Changes to a nanobody directed at a RhuM family protein

The target was a RhuM family protein from Eubacteriales, possibly a single domain of it.

Target sequence: MNEIVLFTDGEKNIEVQVSPDKETVWLTQKQMEELFDVKHVTISEHINNILSSGELDETSVGFSDKSSGGRKPKIYNLDMILSVGYRVNSKRGIAFRRWAKSH

Starting nanobody, numbered sequentially along the chain: QVQLVESGGGLVQAGDSLRLSCAASGRTSSLLVLGWFRQAPGKERERVASILTRTGITDYADSVKGRFTISRDNAKRTLYLQMNTLKPEDTAVYYCAAISINSDLYWGQGTQVTVSS

The two are predicted to dock like this:
Amino acid sequence: MNEIVLFTDGEKNIEVQVSPDKETVWLTQKQMEELFDVKHVTISEHINNILSSGELDETSVGFSDKSSGGRKPKIYNLDMILSVGYRVNSKRGIAFRRWAKSH
Amino acid sequence: QVQLVESGGGLVQAGDSLRLSCAASGRTSSLLVLGWFRQAPGKERERVASILTRTGITDYADSVKGRFTISRDNAKRTLYLQMNTLKPEDTAVYYCAAISINSDLYWGQGTQVTVSS
Repeated sequence: MNEIVLFTDGEKNIEVQVSPDKETVWLTQKQMEELFDVKHVTISEHINNILSSGELDETSVGFSDKSSGGRKPKIYNLDMILSVGYRVNSKRGIAFRRWAKSH
Repeated sequence: QVQLVESGGGLVQAGDSLRLSCAASGRTSSLLVLGWFRQAPGKERERVASILTRTGITDYADSVKGRFTISRDNAKRTLYLQMNTLKPEDTAVYYCAAISINSDLYWGQGTQVTVSS
């Protein structure tokens, strides 16, 4: 089971799913939008480019455990999160990279 | 565009086995992740199993580990769920799901599985 850990930069709190072996973390696209403070289409465009170029493969994408209430069951691992973060170059993205390295 | 159609559901007794199939058509070469979800009345739709299309790496919900096996036949573009040692709590509508390289999510229409005690 994934464990929930809180990431914060003092302004925003993001609940991050950590894999049982603590080797990766997972976020939904909505959580990445909140983390990087960018719009849905921007995140979608970056993810599409990252996958289609071959920078990351299918191991960076997965299904979440539940699907309900309009939530889509797509989640993205740490490699994808970091790759998107470099493309959007946000202050919170830099903080998240530092946080992820300590975990 | 991708279309997913499940089949193989039905009424069985506890302890029985059943195999579900999901036929995929359309641009199936773009699919990265395939999976099975299920939804019992009054409950959220939950992930049962998933498989990565290129590496074949699988993952299972704890409640089905050791009893269910996800597999695929690339030539027939078909995803399977082999369900062994069925229990009444496995009763649900089972859905096939896929994620494409464009991050699009596709669902099948669902197939009912009913396990009587």

All structures and binding effects described here were computed, and none should be taken as an experimental result.

Round 1 applied V33L+G35D to CDR1 of the starting design, the first template. Binder Val33 lay against target Val61 and Phe63, while Gly35 only grazed Phe63. The variant was predicted to be a much poorer binder than the template. No reliable pose emerged. Crowding or a charge beside this hydrophobic strand could have been responsible, but the two changes could not be separated.

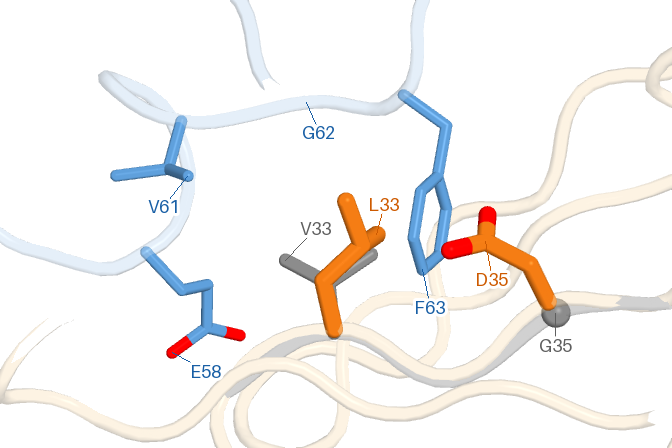
V33L+G35D overlaid on the template pose near target Glu58, Val61, Gly62 and Phe63, with old side chains gray, new ones orange and target residues blue. Each close-up shows one of several predicted models, with close polar atoms joined by dashes; a bond that most other predictions lack is treated as absent in the text.

Round 2 introduced I99P in CDR3, where isoleucine contacted target Val61, Phe63 and Lys74. The change was predicted to hurt binding severely, and the binder could not be placed with confidence. Proline may have both reduced the hydrophobic contact and constrained the loop backbone.

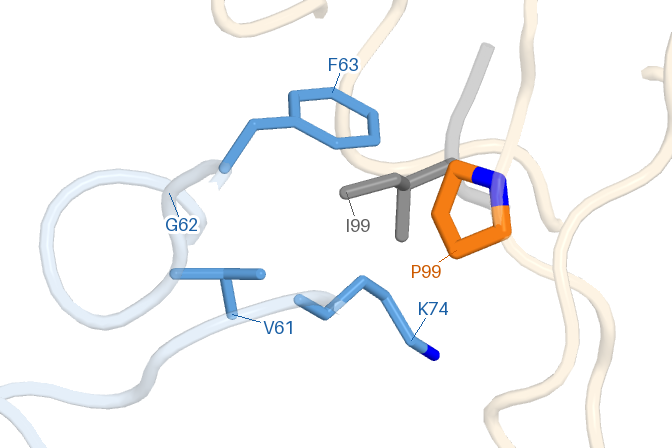
I99P with target Val61, Gly62, Phe63 and Lys74.

Round 3 tested T55L in CDR2, at a threonine that shared a backbone hydrogen bond with target Glu58. Predicted affinity decreased relative to the template. The pose was uncertain, but a purely nonpolar side chain plausibly suited this acidic part of the target poorly.

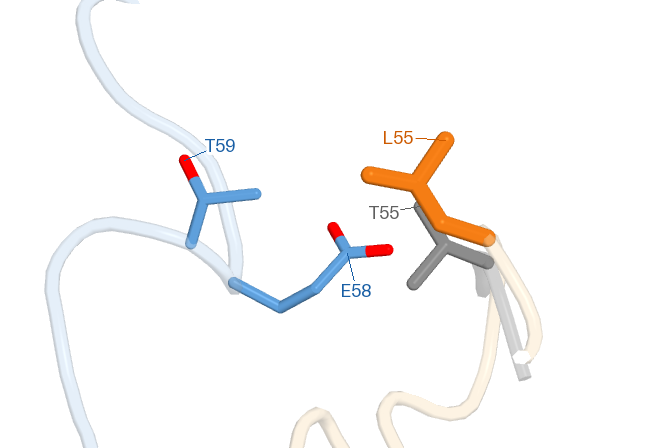
T55L with target Glu58 and Thr59.

Round 4 combined I99Y+L105I in CDR3. Binder Ile99 rested on target Val61, Phe63 and Lys74, and Leu105 on target Lys72 and Pro73. Against the template, the pair was predicted to lose heavily on binding. No dependable complex was obtained. A bulky ring at 99 or altered branching at 105 might have spoiled the fit, though neither was tested alone.

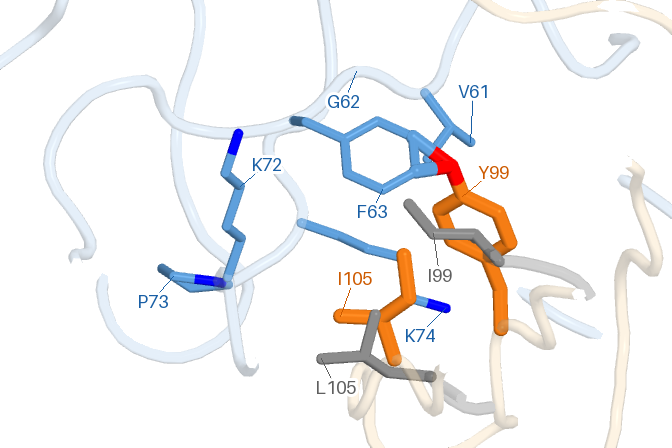
I99Y+L105I with target Val61 to Phe63 and Lys72 to Lys74.

Round 5 made S103G in CDR3. The serine formed a backbone hydrogen bond with target Lys74 and another hydrogen bond with Tyr76. Computed binding went down sharply, leaving no well-defined pose. Glycine offers no side-chain hydrogen bonding and adds flexibility, either of which could have loosened the loop.

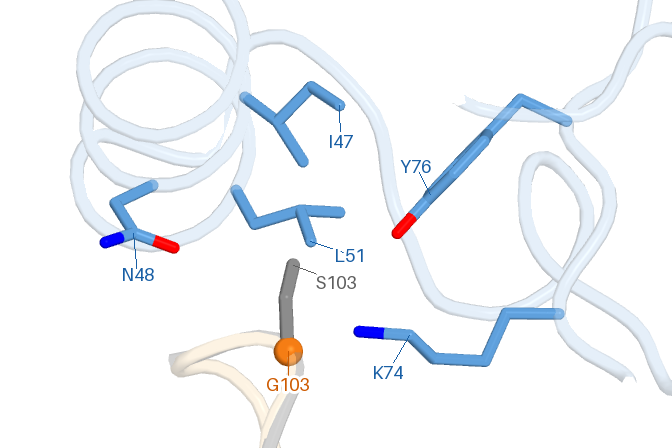
S103G overlaid on the template pose near target Ile47, Asn48, Leu51, Lys74 and Tyr76.

Round 6 examined A97L at the base of CDR3, where alanine sat against target Phe63. In the predictions, the mutant looked like a large step backward. Its placement was unresolved. Because leucine is also hydrophobic, a lack of room beside the ring seemed the likeliest cause.

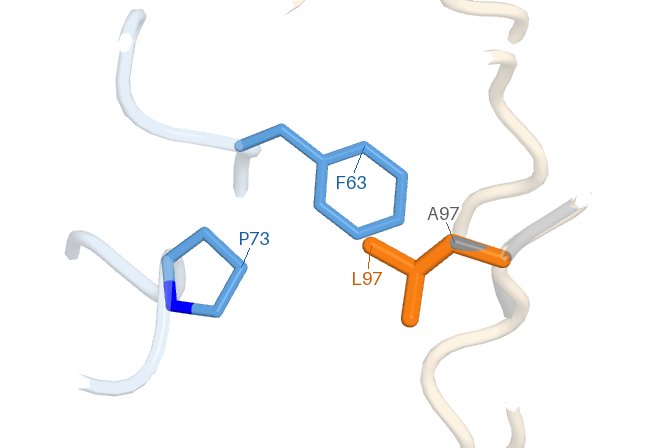
A97L overlaid on the template pose near target Phe63 and Pro73.

Round 7 tested S103Y, replacing the serine that hydrogen-bonded to target Lys74 and Tyr76. This variant was expected to be a far weaker binder than the template, and it yielded no trustworthy pose. Tyrosine retained a hydroxyl, but on a ring that was probably too large for the site.

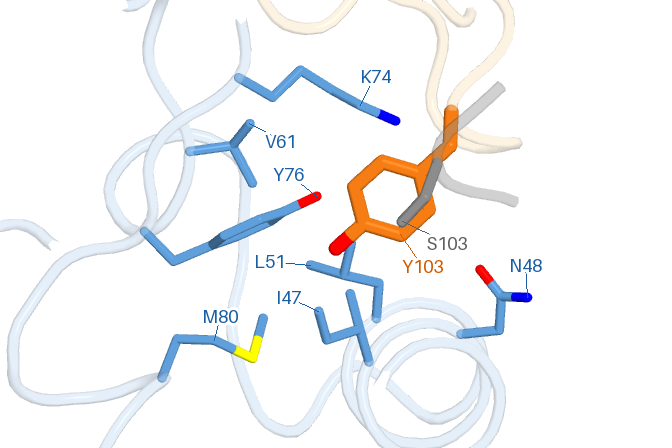
S103Y with target residues including Ile47, Leu51, Lys74 and Tyr76.

Round 8 introduced L32E in CDR1, where leucine leaned on target Leu51 and Glu58. The change was modelled as strongly harmful to binding, with no convincing arrangement of the complex. Glutamate would presumably have sacrificed the contact with Leu51 while bringing a like charge close to Glu58.

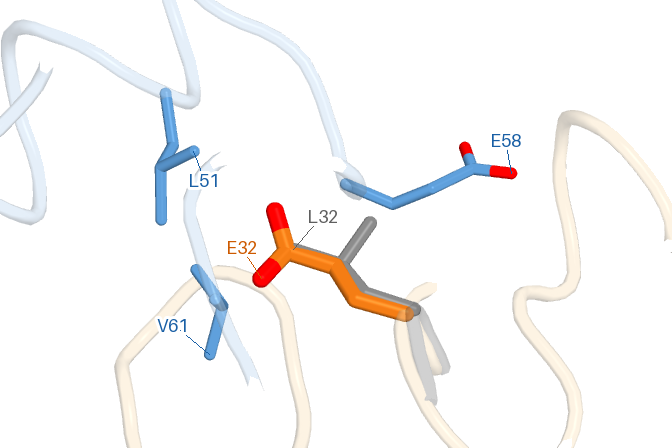
L32E overlaid on the template pose near target Leu51, Glu58 and Val61.

Round 9 made V33F, at the CDR1 valine adjoining target Val61 and Phe63. Predicted affinity fell far below that of the template, and no reliable pose was found. The result suggested limited space against the target strand, consistent with round 1, which had also enlarged this residue.

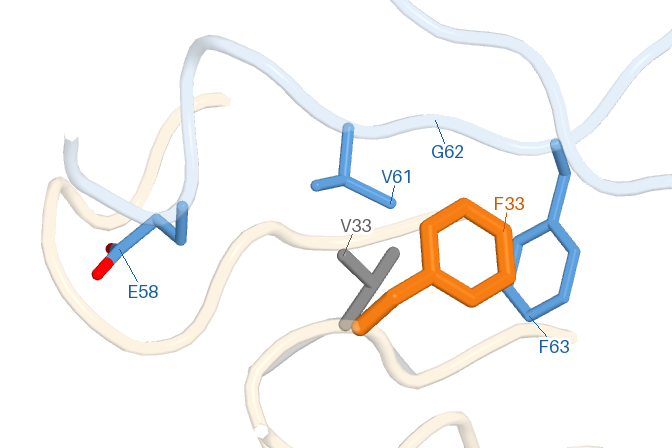
V33F overlaid on the template pose near target Glu58, Val61, Gly62 and Phe63.

Round 10 applied T55Q to the CDR2 threonine that had a backbone hydrogen bond with target Glu58. Against the template, the change was predicted to win on binding, and it was carried forward. Gln55 kept that bond and added a hydrogen bond to target Asp57. Its amide probably supplied a donor within reach of the acidic site, which the leucine of round 3 could not offer.

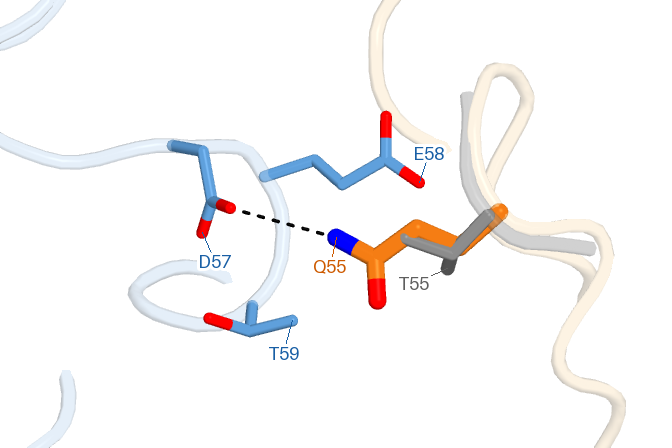
T55Q with target Asp57, Glu58 and Thr59.

Round 11 combined A97D+N102T in CDR3. Binder Ala97 touched target Phe63, and Asn102 shared a backbone hydrogen bond with target Asn48. Modelled binding dropped steeply, and the pose was left undetermined. A larger, charged residue against Phe63 was a plausible cause, in keeping with the tight space inferred in round 6, but N102T may also have contributed.

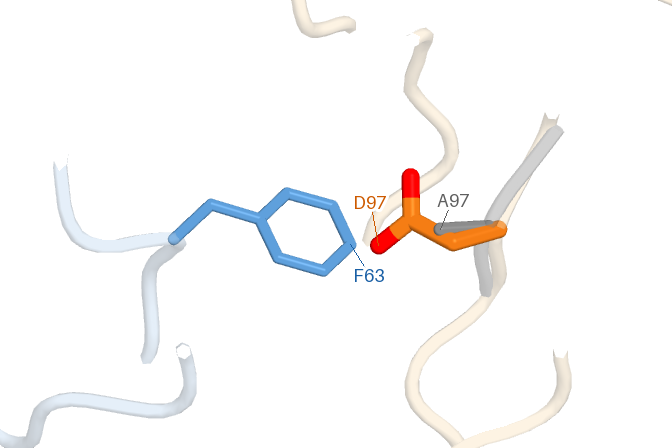
A97D overlaid on the template pose near target Phe63.

Round 12 tested S103N. In the current template, the serine hydrogen-bonded to target Lys74 and Tyr76, with a further backbone bond to Lys74. The mutant looked like an improvement in predicted binding and became the template. Asn103 preserved these bonds and also nestled against target Ile47 and Tyr76. Taken with the glycine and tyrosine variants, this suggested a site suited to a compact polar side chain slightly larger than serine.

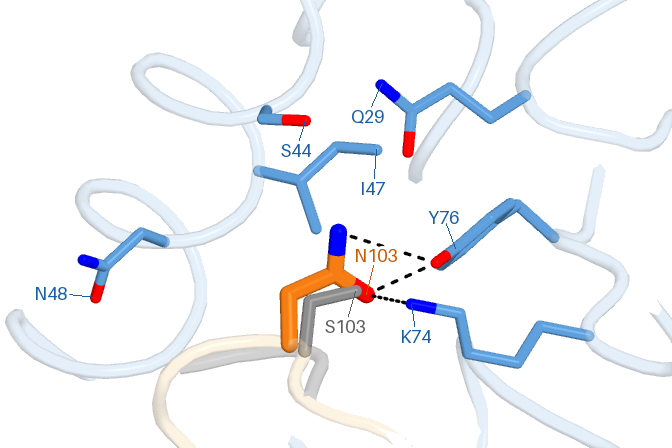
S103N with target residues including Ile47, Asn48, Lys74 and Tyr76.

Round 13 introduced I101K in CDR3, where isoleucine lay on target Leu51 and Ser52. The variant was predicted to be on par with the template and was not adopted. Lys101 only brushed target Asn48, Leu51 and Ser52, so the closer contact made by isoleucine was apparently dispensable.

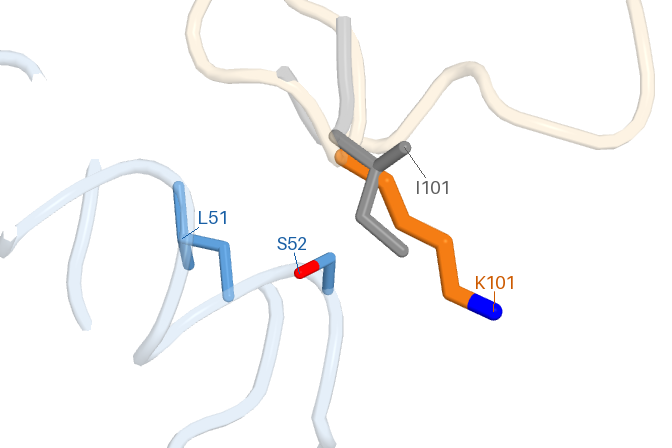
I101K with target Leu51 and Ser52.

Round 14 made S100D at a CDR3 serine with no persistent target contact. The change was computed to be neutral for binding, and the template was retained. Asp100 likewise stayed clear of the target. Elsewhere, binder Glu44 gained a salt bridge with target Arg71, while binder Asn103 gained contact with target Leu51 but lost a hydrogen bond to Lys74. These shifts may have offset one another.

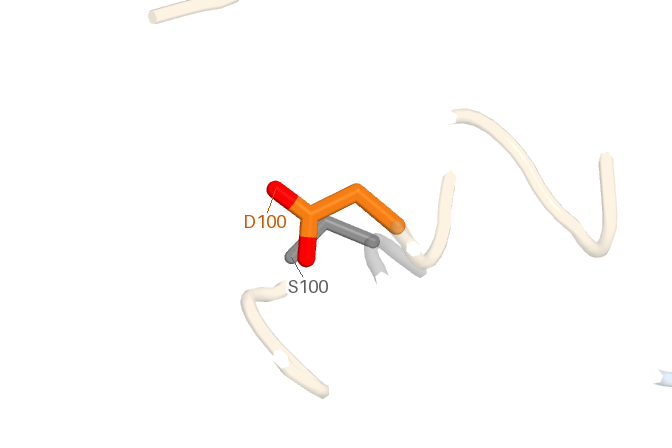
S100D, with no target residue near enough to be drawn.

Round 15 combined I101K+N102Y in CDR3. Binder Ile101 contacted target Leu51 and Ser52, and Asn102 now only skimmed target Asn48. Predicted affinity increased over the template, and both changes were carried forward. Lys101 formed a backbone-to-backbone hydrogen bond with Ser52, while Tyr102 rested on Ser52 and made a backbone hydrogen bond with Asn48. Binder Thr53 also gained a backbone hydrogen bond with target Glu58. Less favorably, binder Arg45 came against the like-charged target Arg71, and binder Asn103 ceased to lie against target Tyr76, though their hydrogen bond remained. Since I101K alone had been neutral, the gain probably required Tyr102, which, alone or with the lysine, may have seated the loop better on the target helix.

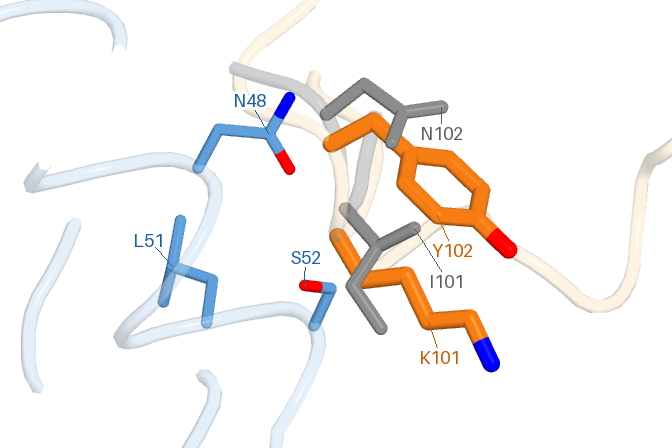
I101K+N102Y with target Asn48, Leu51 and Ser52.

Round 16 tested I99Q, at the CDR3 isoleucine that now touched target Val61, Gly62, Phe63 and Lys74. Against the template, the change was predicted to lose by a wide margin, and no credible pose resulted. As with proline and tyrosine, the replacement probably could not reproduce the fit of a branched aliphatic side chain on this largely nonpolar patch.

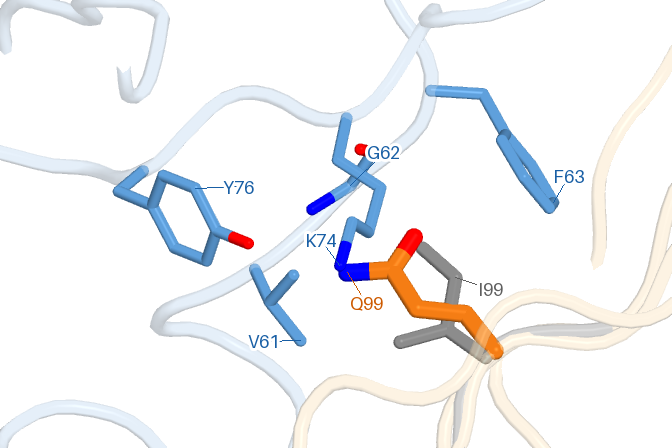
I99Q overlaid on the template pose near target Val61, Gly62, Phe63, Lys74 and Tyr76.

The best design overall was that of round 15, carrying T55Q+I101K+N102Y+S103N. It was predicted to bind far better than the starting nanobody, although its interface was modelled with only moderate confidence.

Final sequence: QVQLVESGGGLVQAGDSLRLSCAASGRTSSLLVLGWFRQAPGKERERVASILTRQGITDYADSVKGRFTISRDNAKRTLYLQMNTLKPEDTAVYYCAAISKYNDLYWGQGTQVTVSS

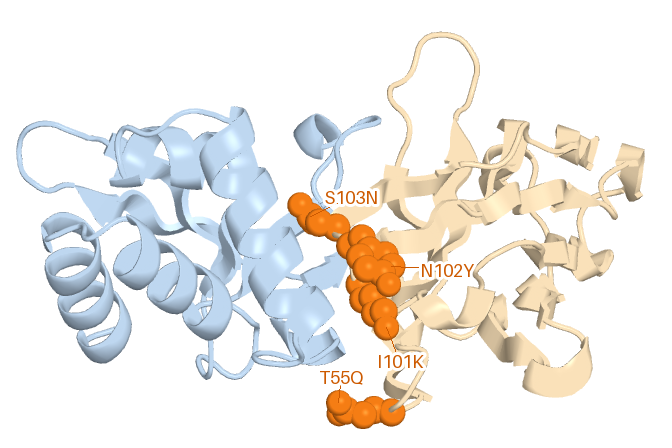
The final complex, with the target pale blue, the binder pale orange and side chains differing from the start as orange spheres.

The predictions favored a close-fitting hydrophobic core over target Val61 and Phe63, provided by binder Val33, Ala97 and Ile99, with binder Leu32 on target Leu51 nearby. Binder Leu105 and the framework residues Phe37, Arg47 and Trp107 extended the contact around target Phe63 and Pro73. Of these, only Leu105 was varied, and never alone.

The predicted gains came from the edges of this core. They favored a hydrogen-bonding side chain such as glutamine at binder position 55, facing target Asp57 and Glu58, and a compact amide at 103, facing target Lys74 and Tyr76. Tyrosine at 102, paired with lysine at 101, suited the target helix at Asn48 and Ser52, and positions 100 and 101 each tolerated a charge. The predictions argued against larger residues at 33 and 97, replacement of Ile99, an acid at 32, leucine at 55, and glycine or a bulky ring at 103.